# Tuning a minibinder against a Legionella SnoaL-like protein

The target is a SnoaL-like domain-containing protein from Legionella: MQLKQLTVAQQLFKRFCYGYNERDLNYLRSLFSNDITMWGTGIEDYRIGTAQIEEQFLRDWQQYDDSQIKLLTFSPIPPNSYWASALCEVQIWIESKNYDFQNLRGTICIDLENDVWKITHLHISFPRY

The starting design is a minibinder of 63 residues: MEELLRRMEEKIRKIPDPSDAKSLMSMLERMRELAKGGNEDSKEMRKLIRFIIFMLRIMNPPN

Backbone model:
Amino acid sequence: MQLKQLTVAQQLFKRFCYGYNERDLNYLRSLFSNDITMWGTGIEDYRIGTAQIEEQFLRDWQQYDDSQIKLLTFSPIPPNSYWASALCEVQIWIESKNYDFQNLRGTICIDLENDVWKITHLHISFPRY
Amino acid sequence: MEELLRRMEEKIRKIPDPSDAKSLMSMLERMRELAKGGNEDSKEMRKLIRFIIFMLRIMNPPN
């Protein structure tokens, strides 16, 4: 029996989580379109282009000493969709103590650029109460 | 410091999700430990304050 196959968008979502968890900007940049945009978790966190997104990630990494995005489940999507969405947990560390937060949602959009699939949009959110 | 901790606790207790509320309360209790130990000006205290304020702004619990 073959394992359930992830879509291209779902594979890129997992690669994004890996790159962010490793704090590997070169790896992350390789996944991104030059024209990528992102909504981050803050109210004024719309980012245009890889430079602004990388700057946002560097600011994130100043807020905690380490972090791990744990992907829990993908939202169901039609085959060959140009997007993927997932529910995640995030674990953060401050001075060697860790704290867990639930209900992180992420969505990515992808497109084919010069025969390479690239992330063209990121949307990351926590619920508001 | 005591006023800040009280205000943070009030907001955290209004967060409906018990898991996220528990994690923020754990951070607040760590802040209390640091204050009791004379470490109110520590690097850890500053990071905790900044992170809790950031999360509360995102989650926007009612006053």

The target site combines hydrophobic strand residues (Ile92, Ile94, Tyr99 and Phe101), charged neighbours (Asp65, Glu95 and Lys97) and loop residues (including Gln102, Asn103, Phe126 and Tyr129). The binder meets it with helix 2, helix 3 and the loop leading into helix 2.

Nothing here is measured in a lab: both the structures and the effect of each change are computed predictions. Each step alters the parent sequence, meaning the best design so far.

## Two helices across the target's strands

What does M27I do in the binder's helix 2? It is expected to leave affinity about the same. Met27 lies against target Ile92, Tyr99 and Phe101, while the shorter, branched isoleucine reaches only Tyr99. New contacts from helix 3 may offset the loss. The parent sequence keeps methionine.

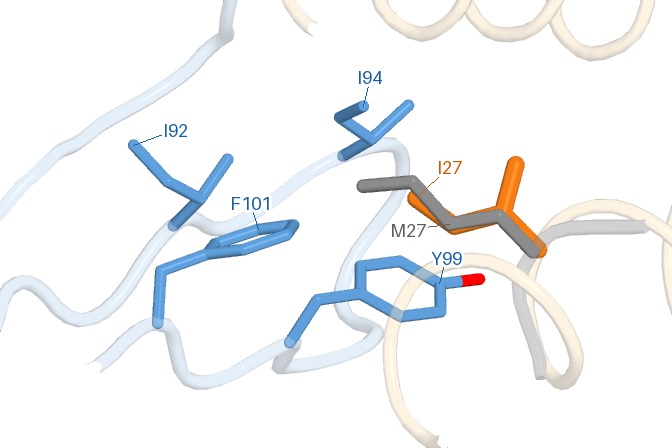
M27I beside target Ile92, Ile94, Tyr99 and Phe101, with the old side chain gray, the new one orange and target residues blue. Only one of the repeated predictions is pictured each time, with dashes for its possible hydrogen bonds; some don't hold up in repeat predictions, and the text doesn't count them.

How does R30N fare, a turn further along helix 2? This change is expected to reduce affinity and is dropped. Arg30 rests against target Lys97 despite their shared positive charge. Asparagine keeps that contact, removes the repulsion and adds a hydrogen bond to target Tyr99, so the contacts do not explain the decline.

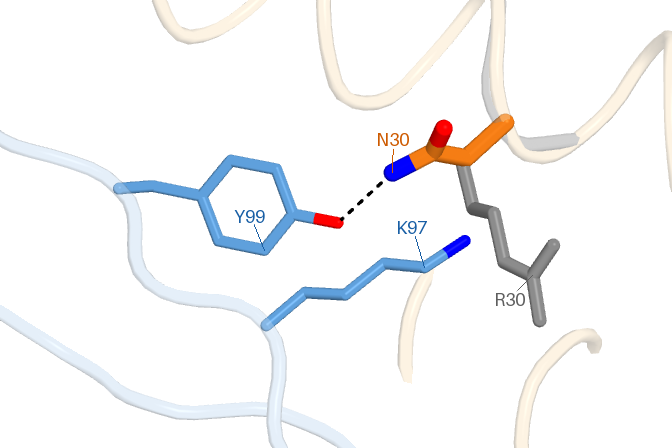
R30N beside target Lys97 and Tyr99.

What follows from E44Q+L48Q in helix 3? The pair is expected to reduce affinity sharply and is discarded. In the parent sequence, Glu44 touches target Glu95 and Leu48 covers target Ile94; the variant cannot be placed reliably on the target. A polar amide may be a poor partner for isoleucine, though this step does not separate the two changes.

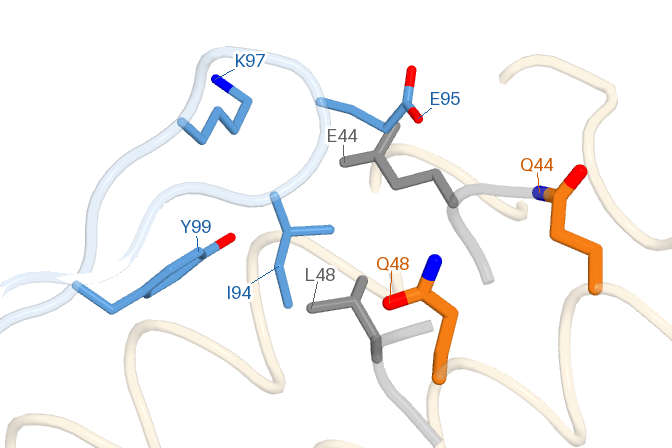
E44Q+L48Q laid onto the earlier design's pose, with target Ile94, Glu95, Lys97 and Tyr99.

And F51L+R57Q, also in helix 3? Expected affinity stays roughly level, and the parent sequence stands. Phe51 contacts target Tyr64, Ile92, Ile94 and Phe101, of which the smaller leucine keeps Tyr64 and Ile92. Binder position 57 has no stable partner before or after. The ring may matter less than its reach suggests, or new contacts elsewhere may compensate.

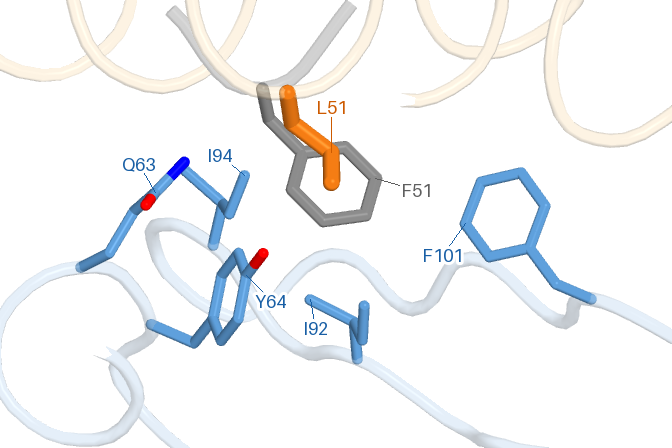
F51L among target Gln63, Tyr64, Ile92, Ile94 and Phe101.

## The start of helix 2 and the loop before it

What happens with D20N, early in helix 2? It is expected to enhance affinity and joins the parent sequence. Both aspartate and asparagine sit against target Phe101 and Gln102 and form a hydrogen bond with the latter's backbone. Since the partners are unchanged, a plausible reason is that a neutral amide costs less to shield from water than a charged carboxylate, and can donate hydrogen bonds as well as accept them.

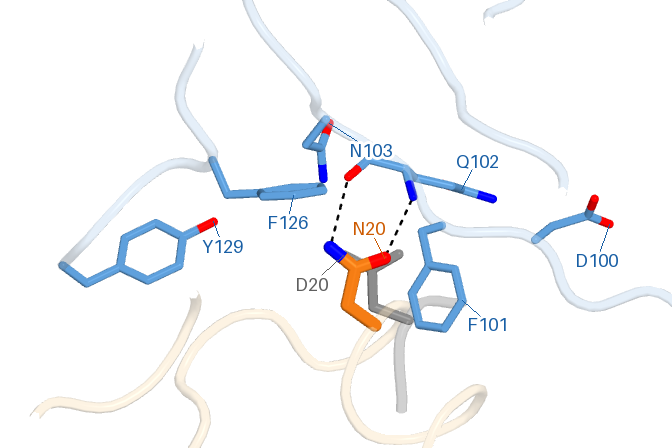
D20N with target Asp100, Phe101, Gln102, Asn103, Phe126 and Tyr129.

Where does D17N+L24K lead? A large reduction in affinity is expected, so neither change stays. In the binder's loop, Asp17 hydrogen-bonds to target Asn103, while Leu24 in helix 2 leans on target Phe101. The variant has no dependable bound arrangement. Placing lysine's charge in a hydrophobic contact could be costly, but the loop change may contribute too.

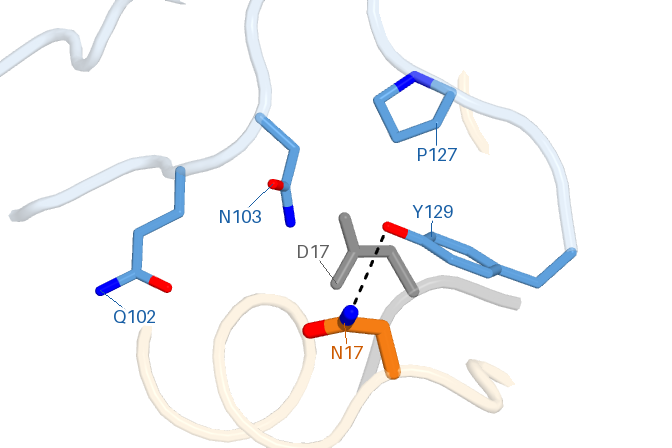
D17N near target Gln102, Asn103, Pro127 and Tyr129.

What about P16M+D17S, both in that loop? Together they are expected to reduce affinity, and they are set aside. Pro16 rests on target Tyr129, which methionine only grazes. Ser17 also meets that tyrosine but lacks aspartate's hydrogen bond to target Asn103. Losing this bond, or proline's rigidity, may loosen the loop's fit.

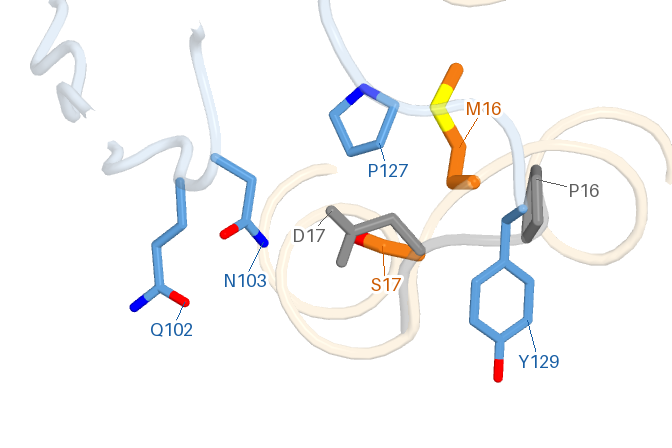
P16M+D17S near target Gln102, Asn103, Pro127 and Tyr129.

## Helix 3 at target Ile94 and Glu95

How does the interface respond to L48W? This single change is expected to reduce affinity greatly, so leucine remains. Leu48 contacts target Ile94, and tryptophan extends to target Glu95 and Tyr99 as well. Meanwhile, binder Arg30 leaves target Lys97, and binder Lys47 loses its packing against target Asp65. The bulky ring probably disturbs how the helices sit, despite its extra contacts.

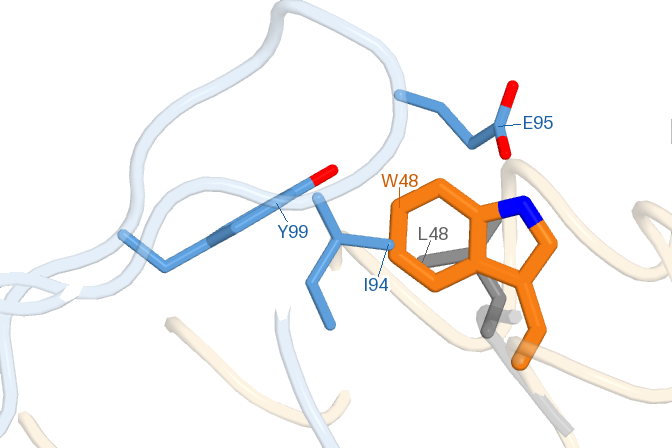
L48W with target Ile94, Glu95 and Tyr99.

What comes of K47E+L48N? Expected affinity falls steeply, and the pair is not kept. Lys47 forms salt bridges with target Asp65 and Glu95, whereas glutamate puts a negative charge beside both. Asn48 hardly reaches target Ile94, which leucine covers. Charge repulsion and lost hydrophobic contact are both likely costs, in unknown proportions.

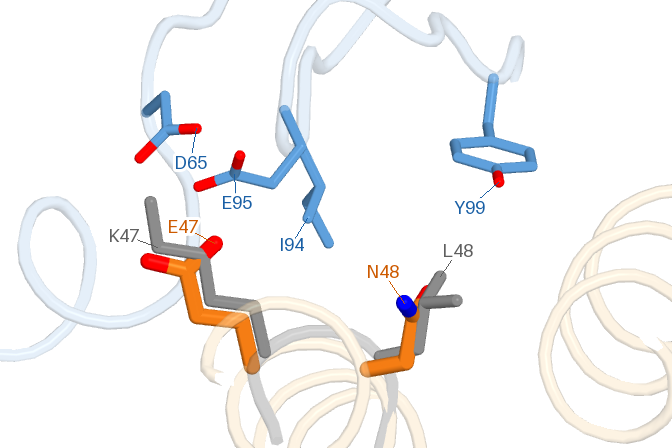
K47E+L48N with target Asp65, Ile94, Glu95 and Tyr99.

How does E44K+F51L compare with the parent sequence? It is expected to reduce affinity substantially and is left behind. Lys44 keeps glutamate's contact with target Glu95 and adds a salt bridge, but binder Lys47 loses packing against target Asp65 and Glu95. Leu51 holds target Ile92 and Ile94 while giving up target Gln63, Tyr64 and Phe101. Because F51L is tolerated in an earlier pairing, competition between the lysines is one possibility, though E44K is not tested alone.

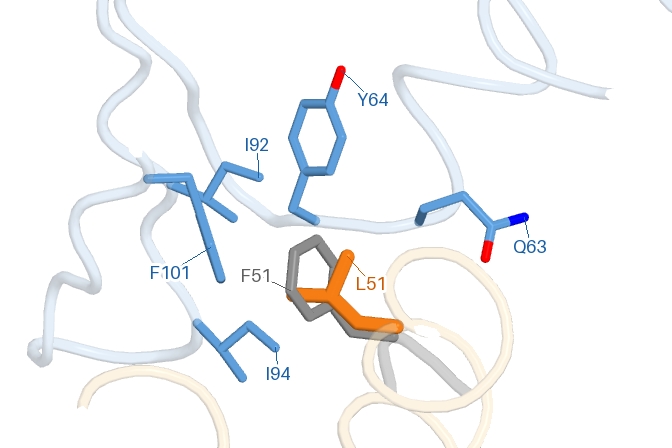
F51L with target Gln63, Tyr64, Ile92, Ile94 and Phe101.

## Around the target's aromatic side chains

What is the effect of S26N+R57Q, one change in each helix? Affinity is expected to be essentially unchanged, and the parent sequence stays. Serine and asparagine at binder position 26 both merely brush target Tyr99, and neither Arg57 nor Gln57 holds a lasting contact. Both positions appear peripheral.

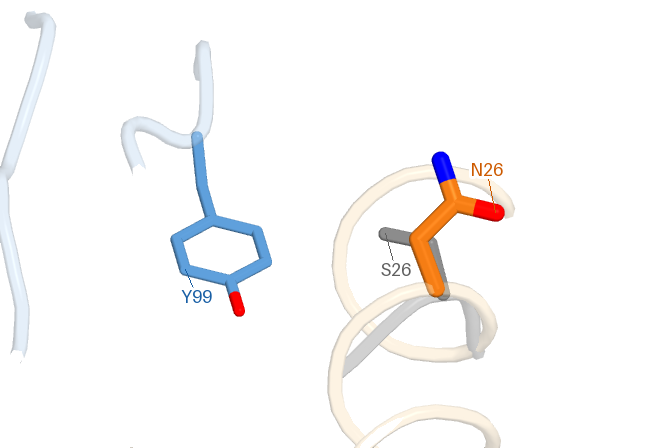
S26N beside target Tyr99.

What does L24Q+M59L bring? It is expected to reduce affinity strongly and is not carried forward. Gln24 only skims target Phe101, where leucine sits snugly. At the end of helix 3, Met59 touches target Phe126, but Leu59 finds no consistent partner here. Binder Met55 and Ile58 also lose contacts with these rings. A polar side chain at position 24 may unsettle the hydrophobic cluster, although the pair leaves that unproven.

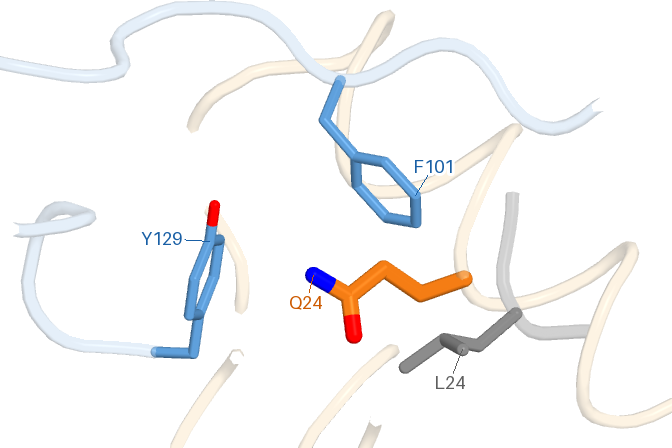
L24Q with target Phe101 and Tyr129.

How about E44P+F51A in helix 3? Little difference in affinity is expected, and the parent sequence is retained. Pro44 touches target Glu95 as glutamate does. Ala51 keeps only target Ile94 from phenylalanine's broad footprint, while binder Asp17 and Ser19 gain contacts with target Gln102. The ring seems dispensable in this combination, perhaps because those gains compensate.

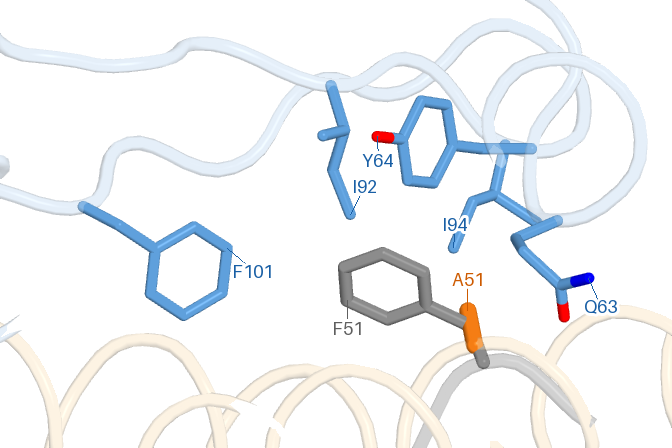
F51A among target Gln63, Tyr64, Ile92, Ile94 and Phe101.

What results from N20R+M55A? The step is expected to reduce affinity, so both changes are dropped. The long arginine trades Asn20's contacts with target Phe101 and Gln102 for target Phe126 and the backbone of target Pro127. In helix 3, alanine loses Met55's hold on both phenylalanines. Binder Asp17 also loses its bond to target Asn103. Either the rearranged hydrogen bonds or the missing hydrophobic bulk could be responsible.

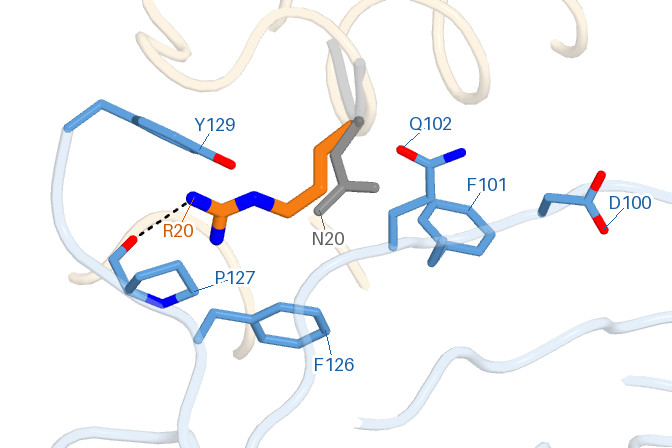
N20R with target Asp100, Phe101, Gln102, Phe126, Pro127 and Tyr129.

## Helix 2 along target Tyr99

How does M27W fare? A severe reduction in affinity is expected, and methionine stays. In the current parent sequence Met27 lies against target Tyr99, but with tryptophan no convincing complex emerges. Since isoleucine is tolerated here, the large, rigid ring may simply not fit between helix and strand.

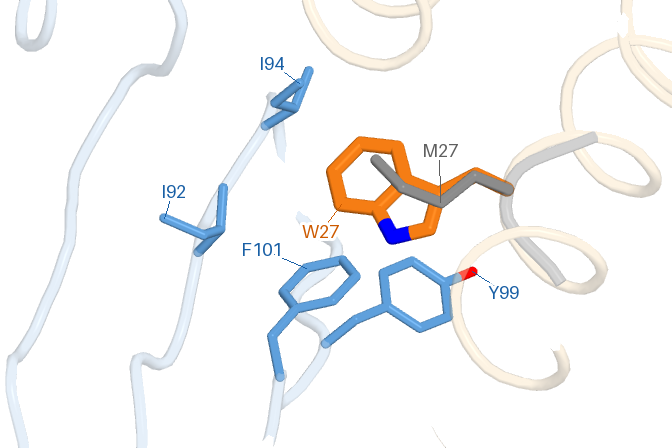
M27W with target Ile92, Ile94, Tyr99 and Phe101.

What happens with S23T+M59L? This pair is expected to enhance affinity, and both changes enter the parent sequence. Thr23 preserves serine's hydrogen bond to the backbone of target Asp100 and its contact with target Phe101, and also reaches target Tyr99. Leu59 meets target Phe126 as methionine does. Threonine's extra methyl group may improve the fit, but neither change can be credited alone. Leucine's acceptance here also points toward L24Q as the likelier problem in L24Q+M59L.

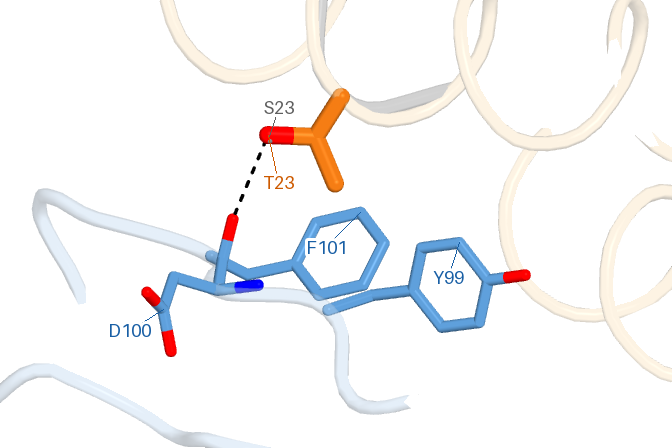
S23T with target Tyr99, Asp100 and Phe101.

Where does D17L+M27Y take the design? It is expected to reduce affinity by a wide margin and is not adopted. Leu17 still touches target Asn103 but loses aspartate's hydrogen bond there and its contact with target Tyr129. Where Met27 meets only target Tyr99, tyrosine adds contacts with target Ile94 and Phe101, plus hydrogen bonds to the target backbone at Ile92 and Tyr99. Helix 3 loses some contacts, however. Crowding at position 27, the missing loop bond or both may outweigh the additions.

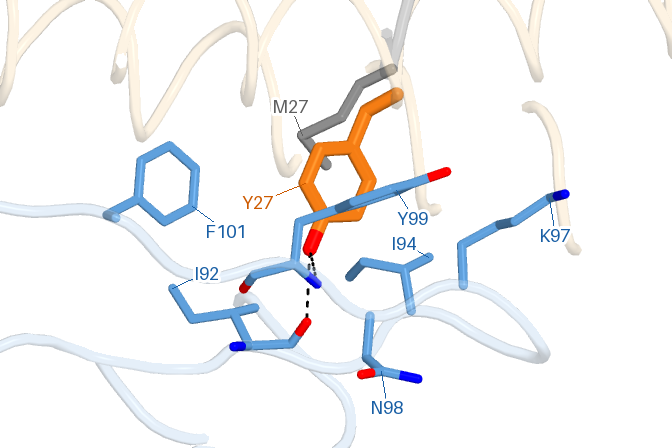
M27Y among target Ile92, Ile94, Lys97, Asn98, Tyr99 and Phe101.

## The interface as a whole

The best design carries D20N+S23T+M59L, a combination expected to enhance affinity greatly over the start: MEELLRRMEEKIRKIPDPSNAKTLMSMLERMRELAKGGNEDSKEMRKLIRFIIFMLRILNPPN

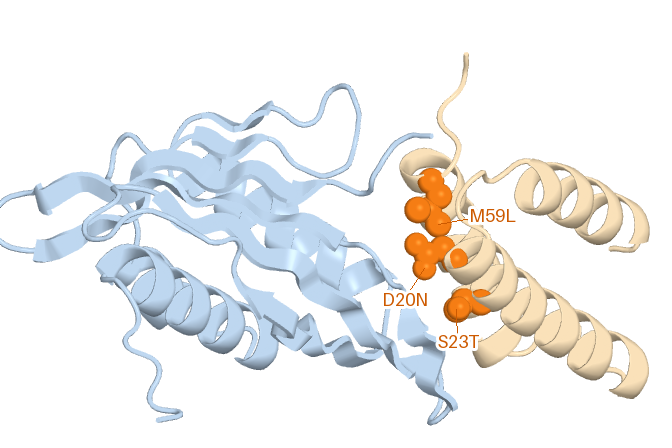
The final complex, with the target pale blue, the binder pale orange and the side chains of D20N+S23T+M59L as orange spheres.

Along target Asp100 to Asn103, the predictions favor compact, hydrogen-bonding side chains on the binder: aspartate at 17, neutral asparagine at 20 and threonine at 23. The evidence is cleanest for Asn20, which is tested alone.

Over the target's hydrophobic surface, they favor medium-sized nonpolar side chains: Leu24 against target Phe101, methionine or isoleucine at 27 against target Tyr99, Leu48 against target Ile94, and Met55 and Leu59 against target Phe126. Binder Lys47 supplies a positive charge for target Asp65 and Glu95. Several of these preferences rest on paired changes. Binder positions 26 and 57 appear more forgiving, and 51 accepts smaller side chains in some combinations.

The predictions disfavor large aromatic rings at binder positions 27 and 48, even where they add contacts. They also disfavor combinations that put polar or charged residues at 24 or 48, reverse the charge at 44 or 47, or give up the hydrogen bond between binder Asp17 and target Asn103.